The target is a ferritin-like domain-containing protein from an unclassified Hymenobacter.

Target sequence: MTLGSGDNGLLNYAYLLEQLEAAFYQKVVDAFPADFTAEDKAAFVDLRDHEVIHREFFRYALGTNAYDSGGTSITFDFSSFALTTRAGVYAAARTLEDTGVAAYNGAAKLIADTTTLRLLAKIASVEARHAAFVRDQVQPGSFAASDVVADSGDAAGLDTAKTPLEVVELIAKFVPATIVATSLPTS

Starting nanobody, numbered sequentially along the chain: QVQLVESGGGLVQAGDSLRLSCAASGLTFDDYDMGWFRQAPGREREFVASIIVDLDRAYGTDSVKGRFAISRDNAKNTMYLQMNSLKPEDTAVYYCAAWNDGPSRPWSLYWGQGTQVTVSS

In silico complex, binder last:
């Protein structure tokens, strides 16, 4: 799949990330781990619905410029995640949400059109709140008091932006199809 | 308690117009982004149109562009969907949705019960 260039390329990049997140949450909703509470289930249904809303906004903004506008179905592979336990699911969600935050922060620097930048900034703010929720579920109950090493590893501001090519490399294991991102802005 | 109540659905002929309303209670419209989705039988729920409060922009899917217009009345805490030049493919249950990602909460997403729109050829 070819994401394209300029602002349309960056919108296709964001669209792919939202498709990835929506698909991940859908997979969890389709088969909740046995140790999910009713509150966990409700939260993940809400997360799935939010990602679907974001995916559809990018689909709308792209129109016929969407990389999949020809009706091509994309599939994702989450087999590298351990999704049979609550802890495994929340760790996976944290990985994807942190990657998404870094992706939006990196893409915002590369957007040429101010209207497009405002759209990305709006959705990036939502993604940051999703990441905060997921991190809160992992940290306060999982590892007791703050560990200095764990705190340094969990510092959200440390990796607040990644280039589109860095992110594409990080997510490539979840996308069986080849991602052609070589025309995306880099600076 | 947040509630969204859709109204204005019904049976119409192709080429007709309808106006849907979404009355909100338990929230202020200015604090929430709001939009319309629809679901035809056997299909996934799809985005129709929304107003993104912070962007002061209305967005709509390509299949309704130029035919549907979204608006709001802040005094009545109500959002509207004006649907013109209706087609049989617009037949669906139409849902109002509201979402707010305010800093004091991780997120919120609310759906109405839906209102049926049927467009006969």
């Amino acid at each position: 799949m070819t994401l394209g260039s300029g602002d349309n390329g960056l919108l296709n990049y964001a669209y792919l990330l939202e498709q990835l997140e929506a698909a991940f949450y859908q997979k969890v909703v389709d088969a909740f781990p046995a140790d999910f509470t009713a509150e966990d289930k409700a939260a993940f249904v809400d997360l799935r619905d939010h990602e679907v809303i974001h995916r559809e906004f990018f689909r709308y903004a792209l129109g016929t410029n969407a990389y999949d506008s020809g009706g091509t179905s994309i599939t994702f592979d989450f087999s590298s995640f351990a999704l049979t336990t609550r802890a495994g699911v929340y760790a996976a969600a944290r990985t994807l949400e942190d990657t998404g935050v870094a992706a939006y922060n990196g893409a915002a620097k590369l957007i040429a059109d101010t209207t497009t930048l405002r759209l990305l900034a709006k959705i990036a703010s939502v993604e940051a709140r999703h990441a905060a929720f997921v991190r809160d579920q992992v940290q306060p109950g999982s590892f007791a008091a703050s560990d200095v090493v764990a705190d340094s590893g969990d510092a959200a501001g440390l990796d607040t932006a990644k280039t589109p090519l860095e992110v594409v490399e990080l997510i490539a294991k979840f996308v069986p199809a080849t991602i052609v991102a070589t025309s995306l802005p880099t600076s | 308690q947040v509630q969204l109540v859709e109204s204005g659905g019904g049976l119409v002929q192709a080429g007709d117009s309808l106006r849907l309303s979404c009355a909100a209670s338990g929230l202020t419209f200015d604090d929430y982004d709001m939009g319309w989705f629809r679901q035809a039988p056997g299909r996934e729920r799809e985005f129709v149109a929304s107003i993104i409060v912070d962007l002061d922009r209305a967005y709509g899917t390509d299949s309704v562009k130029g035919r549907f217009a979204i608006s709001r009345d802040n005094a009545k805490n109500t959002m509207y969907l004006q649907m013109n030049s209706l087609k049989p493919e617009d037949t669906a249950v139409y849902y109002c949705a509201a979402w707010n990602d305010g800093p004091s909460r991780p997120w919120s997403l609310y759906w109405g019960q839906g209102t049926q729109v049927t467009v006969s050829s």

Every structure and binding effect described here is a computed prediction, and none has been measured.

## Mutant 1: position 33

The edit D33R, in CDR1, is predicted to be destabilizing for binding. It turns a negative side chain positive, but neither design settles into a reliable pose, so no contacts can explain the result. The starting nanobody remains the incumbent, the best design so far.

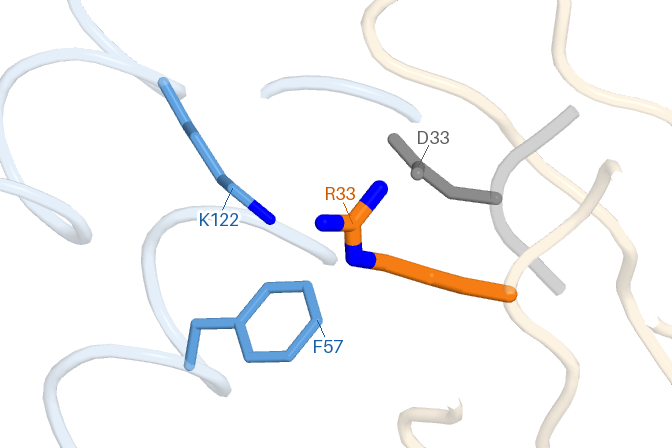
Close-up of D33R, with the old side chain in gray, the new one in orange, and target Phe57 and Lys122 in blue. Here and below, any dashes link polar atoms that lie close in one sampled model; a bond that most other predictions lack is treated as absent in the text.

## Mutant 2: positions 33 and 54

With D33V in CDR1 and D54L in CDR2, the target is predicted to be engaged less well than by the incumbent. Two acids give way to hydrophobic side chains, yet the pose stays uncertain and offers no explanation. Both edits are dropped.

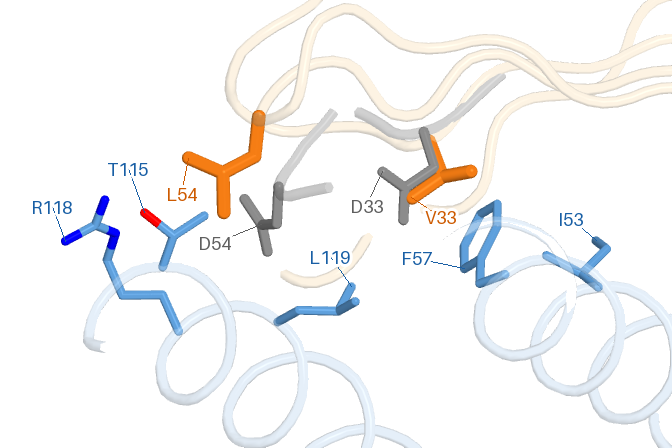
D33V and D54L with target Ile53, Phe57, Thr115, Arg118 and Leu119, the old binder overlaid on the new pose.

## Mutant 3: position 57

For R57F, in CDR2, predicted binding improves greatly. A well-defined pose appears, in which the binder's new Phe57 rests against the target's Phe57 and Tyr60. A flat, nonpolar ring probably suits this aromatic patch much better than a flexible, charged arginine. This mutant becomes the incumbent.

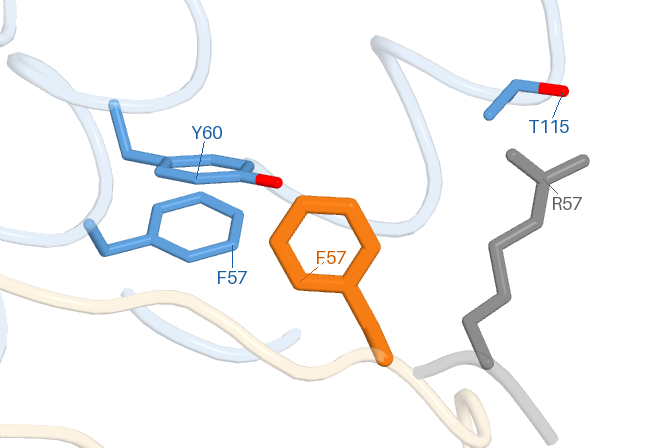
R57F with target Phe57, Tyr60 and Thr115.

## Mutant 4: positions 33 and 109

Here D33E and the CDR3 edit L109M together raise predicted binding. Met109 keeps leucine's packing against target Asp46 and Asp49 and also reaches His50, perhaps because it is longer and more flexible. Glu33 only grazes target Lys122, where Asp33 forms a salt bridge.

Elsewhere, binder Lys65 gains contact with target Tyr60, while binder Tyr59 loses a hydrogen bond to the target's Ile53 backbone and binder Asp62 stops packing on target Arg59. Neither edit can be credited alone, and both carry forward.

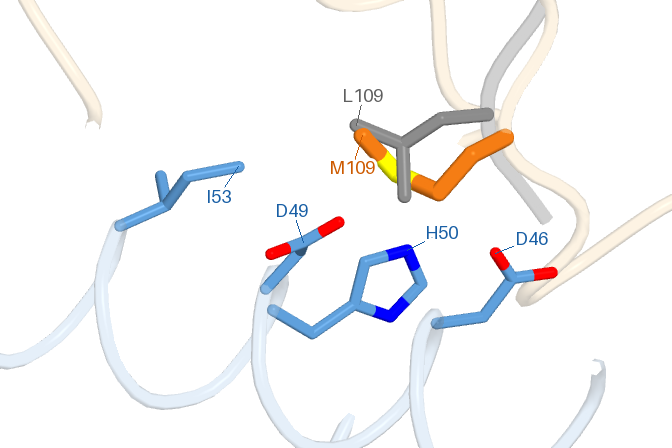
L109M with target Asp46, Asp49, His50 and Ile53.

## Mutant 5: positions 108 and 109

Built from the incumbent, the S108R and M109R mutant is predicted to be the weaker binder. Arg108 merely brushes target Asp46. Arg109 forms a salt bridge with target Asp49 and a hydrogen bond to the Asp46 backbone, but gives up methionine's packing.

Binder Trp99 gains a hydrogen bond to target His50 as the binder's Trp107 backbone loses one, and binder Asp101 pairs with target Arg129. The new polar contacts may not repay the lost packing and the cost of shedding water. The incumbent stays.

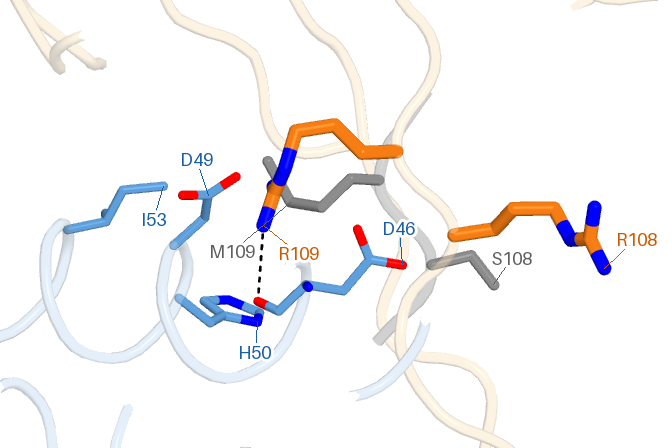
S108R and M109R with target Asp46, Asp49, His50 and Ile53.

## Mutant 6: positions 106 and 109

The form carrying P106L and M109R performs worse than the incumbent in the prediction. Leu106 packs on target Phe133, whereas proline lies against Arg129. Arg109 forms salt bridges with target Asp46 and Asp49 but lacks methionine's contact with His50. Binder Trp107 loses its hydrogen bond to His50 and its packing on Phe133.

Arginine at 109 now features in two setbacks, which suggests that matching the nearby acids is not enough, although each time a second edit could be responsible. Neither edit is kept.

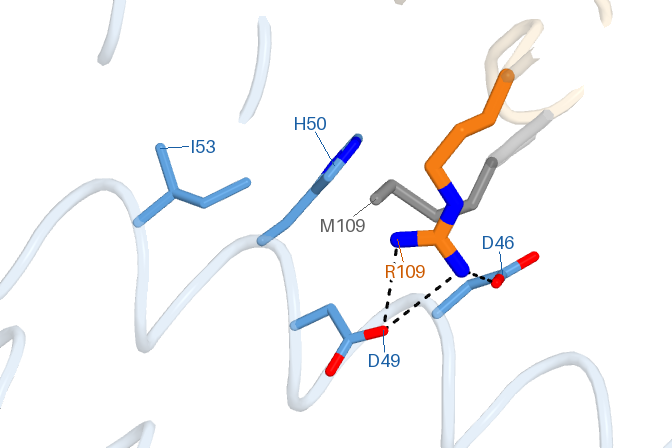
M109R with target Asp46, Asp49, His50 and Ile53.

## Mutant 7: positions 57 and 109

The reversions F57R and M109L are predicted to be strongly destabilizing for binding. The pose becomes unreliable, leaving no counterpart to binder Phe57's packing on target Phe57, Tyr60 and Ala61, or to Met109's contacts. Leu109 is compatible with a clear pose in mutant 3, so losing the ring is the likelier cause. The incumbent stands.

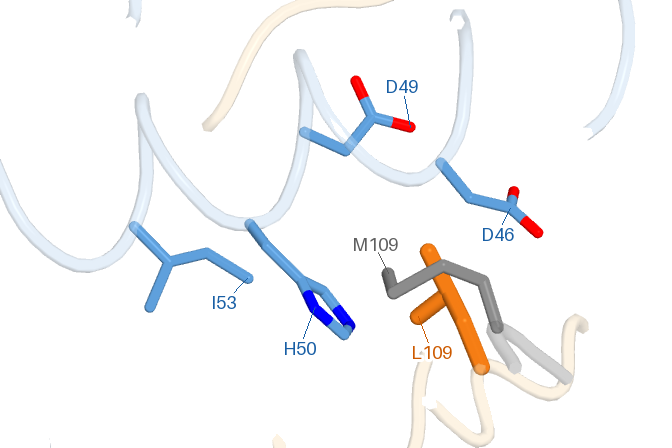
M109L with target Asp46, Asp49, His50 and Ile53.

## Mutant 8: positions 58 and 109

With A58G in CDR2 and M109F in place, the target is predicted to be engaged about as well as by the incumbent. Alanine and glycine alike scarcely reach target Tyr60. Phe109 retains methionine's partners and adds target Ile53, so there seems to be room for a ring.

Binder Asp62 and Arg105 gain packing on target Arg59 and Phe133, respectively, while Pro106 leaves target Arg129 and Trp107 loses its hydrogen bond to target His50. Gains and losses may cancel, and the edits are not adopted.

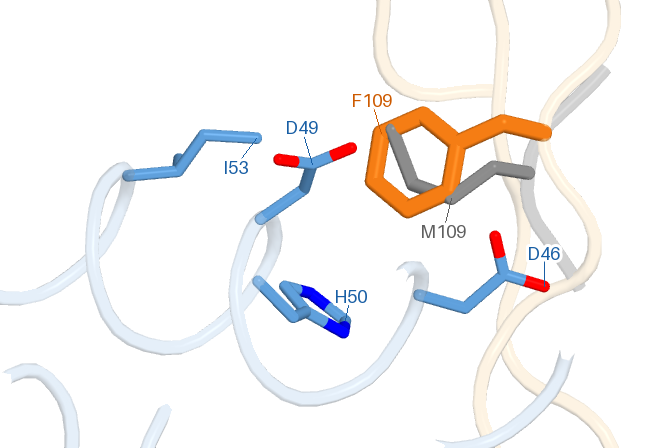
M109F with target Asp46, Asp49, His50 and Ile53.

## Mutant 9: position 59

With the single CDR2 edit Y59R, predicted binding worsens sharply. Binder Tyr59 lies against target Glu56, Phe57 and Tyr60, but with arginine no dependable pose emerges. Although Glu56 offers an opposite charge, this surface appears to need a second ring alongside the binder's Phe57. Tyrosine stays.

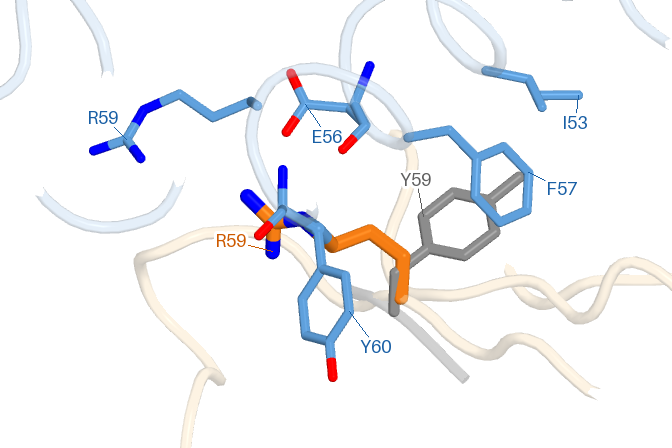
Y59R with target Ile53, Glu56, Phe57, Arg59 and Tyr60.

## Mutant 10: positions 54 and 58

Here D54W and A58R keep predicted binding about steady. Binder Asp54's salt bridge to target Lys122 is replaced by tryptophan packing on that lysine, whose long hydrocarbon stem can support a ring. Arg58, like alanine, hardly meets target Tyr60.

Binder Leu55, Phe57 and Tyr59 add contacts with target Lys122, Leu119 and Ile53, respectively. The extra packing may just offset the lost charge pair, and the incumbent is unchanged.

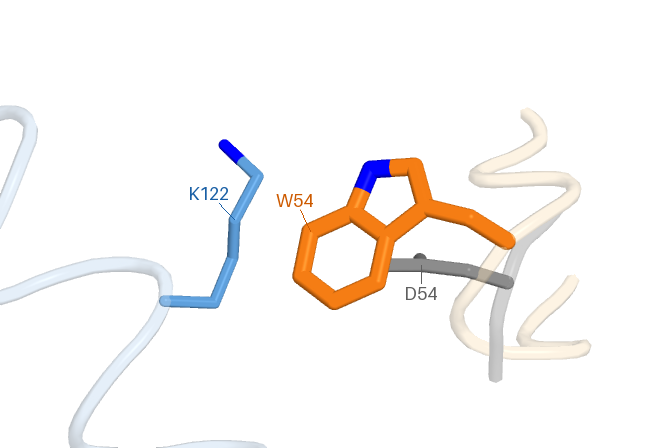
D54W with target Lys122.

## Mutant 11: positions 101 and 107

The CDR3 mutant with D101Y and W107S is predicted to bind about as strongly as the incumbent. Tyr101 trades a salt bridge to target Lys122 for packing on Lys122 and Val126, and keeps its backbone hydrogen bond to Arg129.

Ser107 still touches target His50, but loses the hydrogen bond to it and tryptophan's reach to His130 and Phe133. Binder Pro106 also leaves target Arg129. Either tyrosine compensates or the tryptophan matters less than its size suggests. Neither edit carries forward.

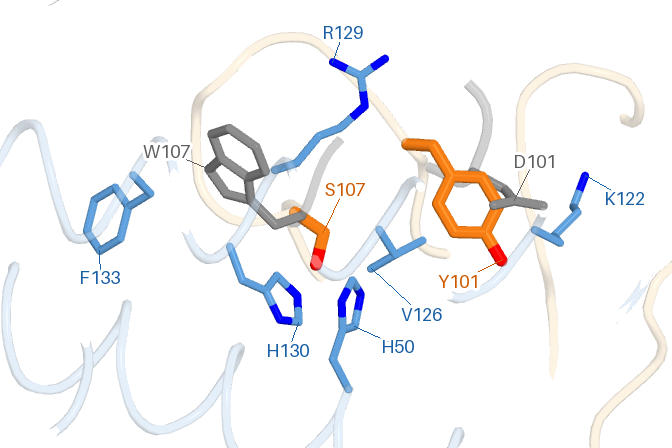
D101Y and W107S with target His50, Lys122, Val126, Arg129, His130 and Phe133.

## Mutant 12: positions 54 and 59

Against the target, the form with D54S and Y59V is predicted to perform far worse than the incumbent. Ser54 cannot form aspartate's salt bridge and only skims target Lys122, against which binder Glu33 now packs. Val59 touches target Phe57 and Tyr60 but no longer Glu56.

The two chains' Phe57 rings separate, and binder Lys65 leaves target Tyr60. Mutant 10 tolerates losing Asp54, so suspicion falls on the small valine, though serine may contribute. Both edits are discarded.

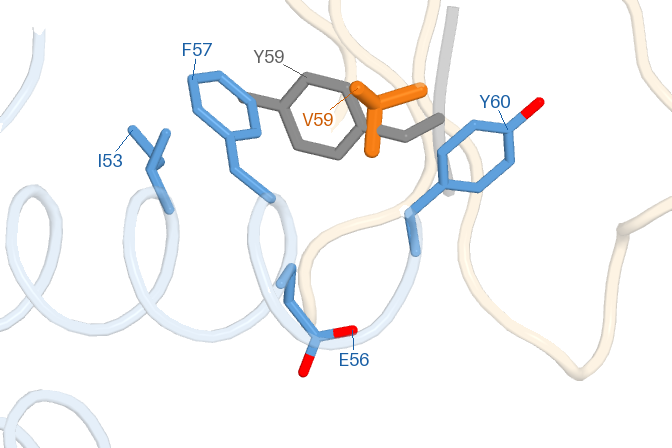
Y59V with target Ile53, Glu56, Phe57 and Tyr60.

## Mutant 13: position 57

The edit F57E is predicted to be severely destabilizing for binding. Glutamate forms a hydrogen bond with target Tyr60 but gives up the ring's packing on Phe57, Tyr60 and Ala61. Binder Lys65 also loses Tyr60.

New contacts from binder Ile52, Leu55 and Trp111 to target Tyr60, Thr115 and Asp46, respectively, do not make up the difference. With arginine also faring badly here, the patch seems to prefer a nonpolar ring to either charge. Phenylalanine stays.

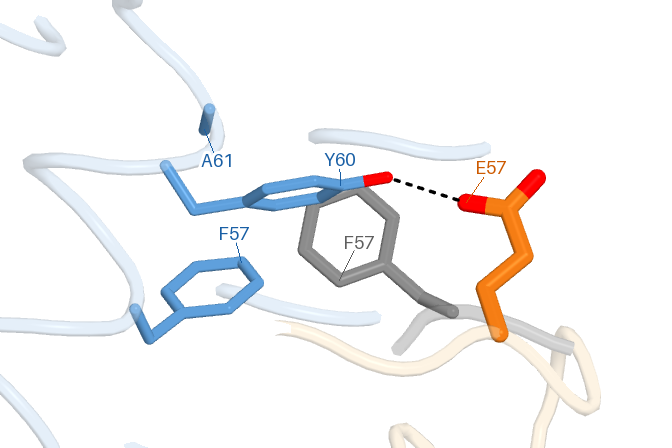
F57E with target Phe57, Tyr60 and Ala61.

## Mutant 14: position 59

With Y59M in place, the target is predicted to be engaged far less well than by the incumbent. Methionine touches the same target residues as tyrosine: Glu56, Phe57 and Tyr60. However, as in the valine mutant, the two Phe57 rings part and binder Glu33 packs on target Lys122.

Tyrosine's rigid ring may therefore help organize the whole aromatic cluster, which hydrophobicity alone does not seem to achieve. The incumbent is retained.

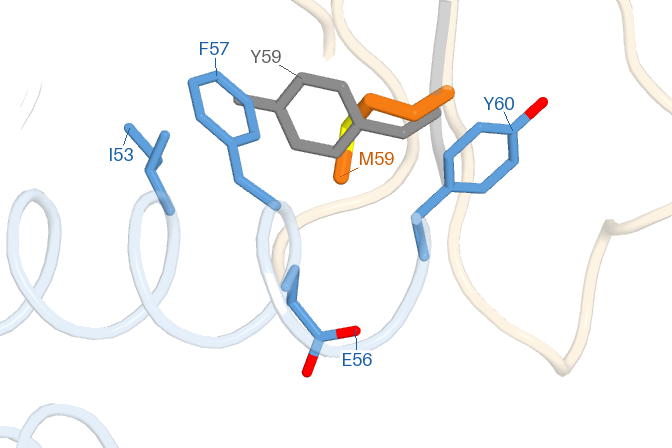
Y59M with target Ile53, Glu56, Phe57 and Tyr60.

## Mutant 15: positions 103 and 108

For P103G and S108K, both in CDR3, predicted binding improves. Pro103 has no lasting contact with the target, and Gly103 only grazes its Arg129. Ser108 brushes target Asp46 and His50, and Lys108 brushes only Asp46. Binder Asp101 gains packing on target Val126, while Trp107 loses its hydrogen bond to target His50.

These contacts do not clearly explain the gain. Glycine may let the loop settle, or lysine may suit the acidic surroundings. Both edits are kept.

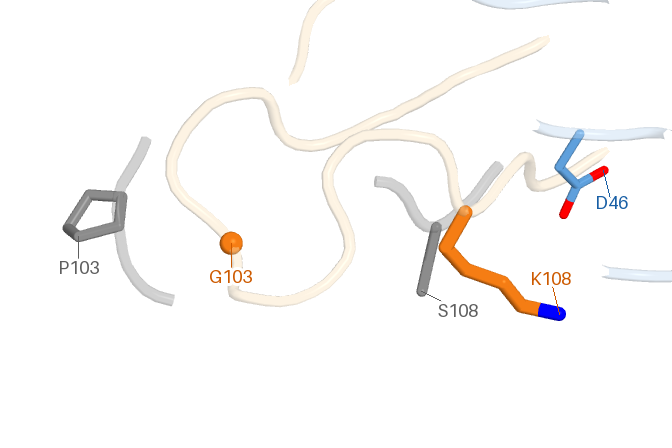
S108K and P103G with target Asp46.

## What the target wants

The best design carries D33E, R57F, P103G, S108K and L109M. It has a confidently modelled interface and is predicted to bind far better than the start.

Final sequence: QVQLVESGGGLVQAGDSLRLSCAASGLTFDDYEMGWFRQAPGREREFVASIIVDLDFAYGTDSVKGRFAISRDNAKNTMYLQMNSLKPEDTAVYYCAAWNDGGSRPWKMYWGQGTQVTVSS

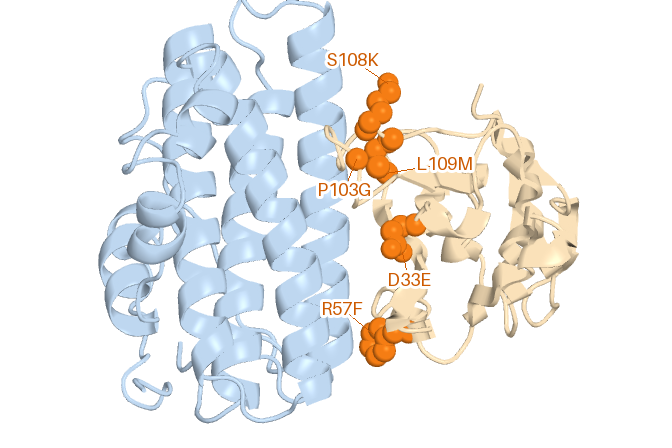
The whole final complex, with the target in pale blue, the binder in pale orange, and side chains that differ from the start as orange spheres.

Above all, the predictions favor aromatic rings at binder positions 57 and 59, set against target Phe57 and Tyr60. They disfavor either charge at 57, and arginine, methionine or probably valine at 59.

Around target Asp46 and His50, they favor a sizeable nonpolar residue at binder position 109, with methionine retained and phenylalanine apparently tolerated. Arginine there looks best avoided despite its salt bridges. Binder Trp99 and Trp107 also cover His50, and Gly103 and Lys108 are favored as a pair.

In the final model, binder Glu33, Asp54 and Asp101 all form salt bridges with target Lys122, though aromatic replacements at 54 or 101 hold level in paired edits. The framework contributes too: binder Phe37 and Phe47 pack on target Ile53, while Glu44, Arg45 and Asp62 pair with target Arg48, Asp49 and Arg59, respectively. These framework positions are untested, so the firmest predicted lesson is to preserve the aromatic cluster before adding charge pairs around it.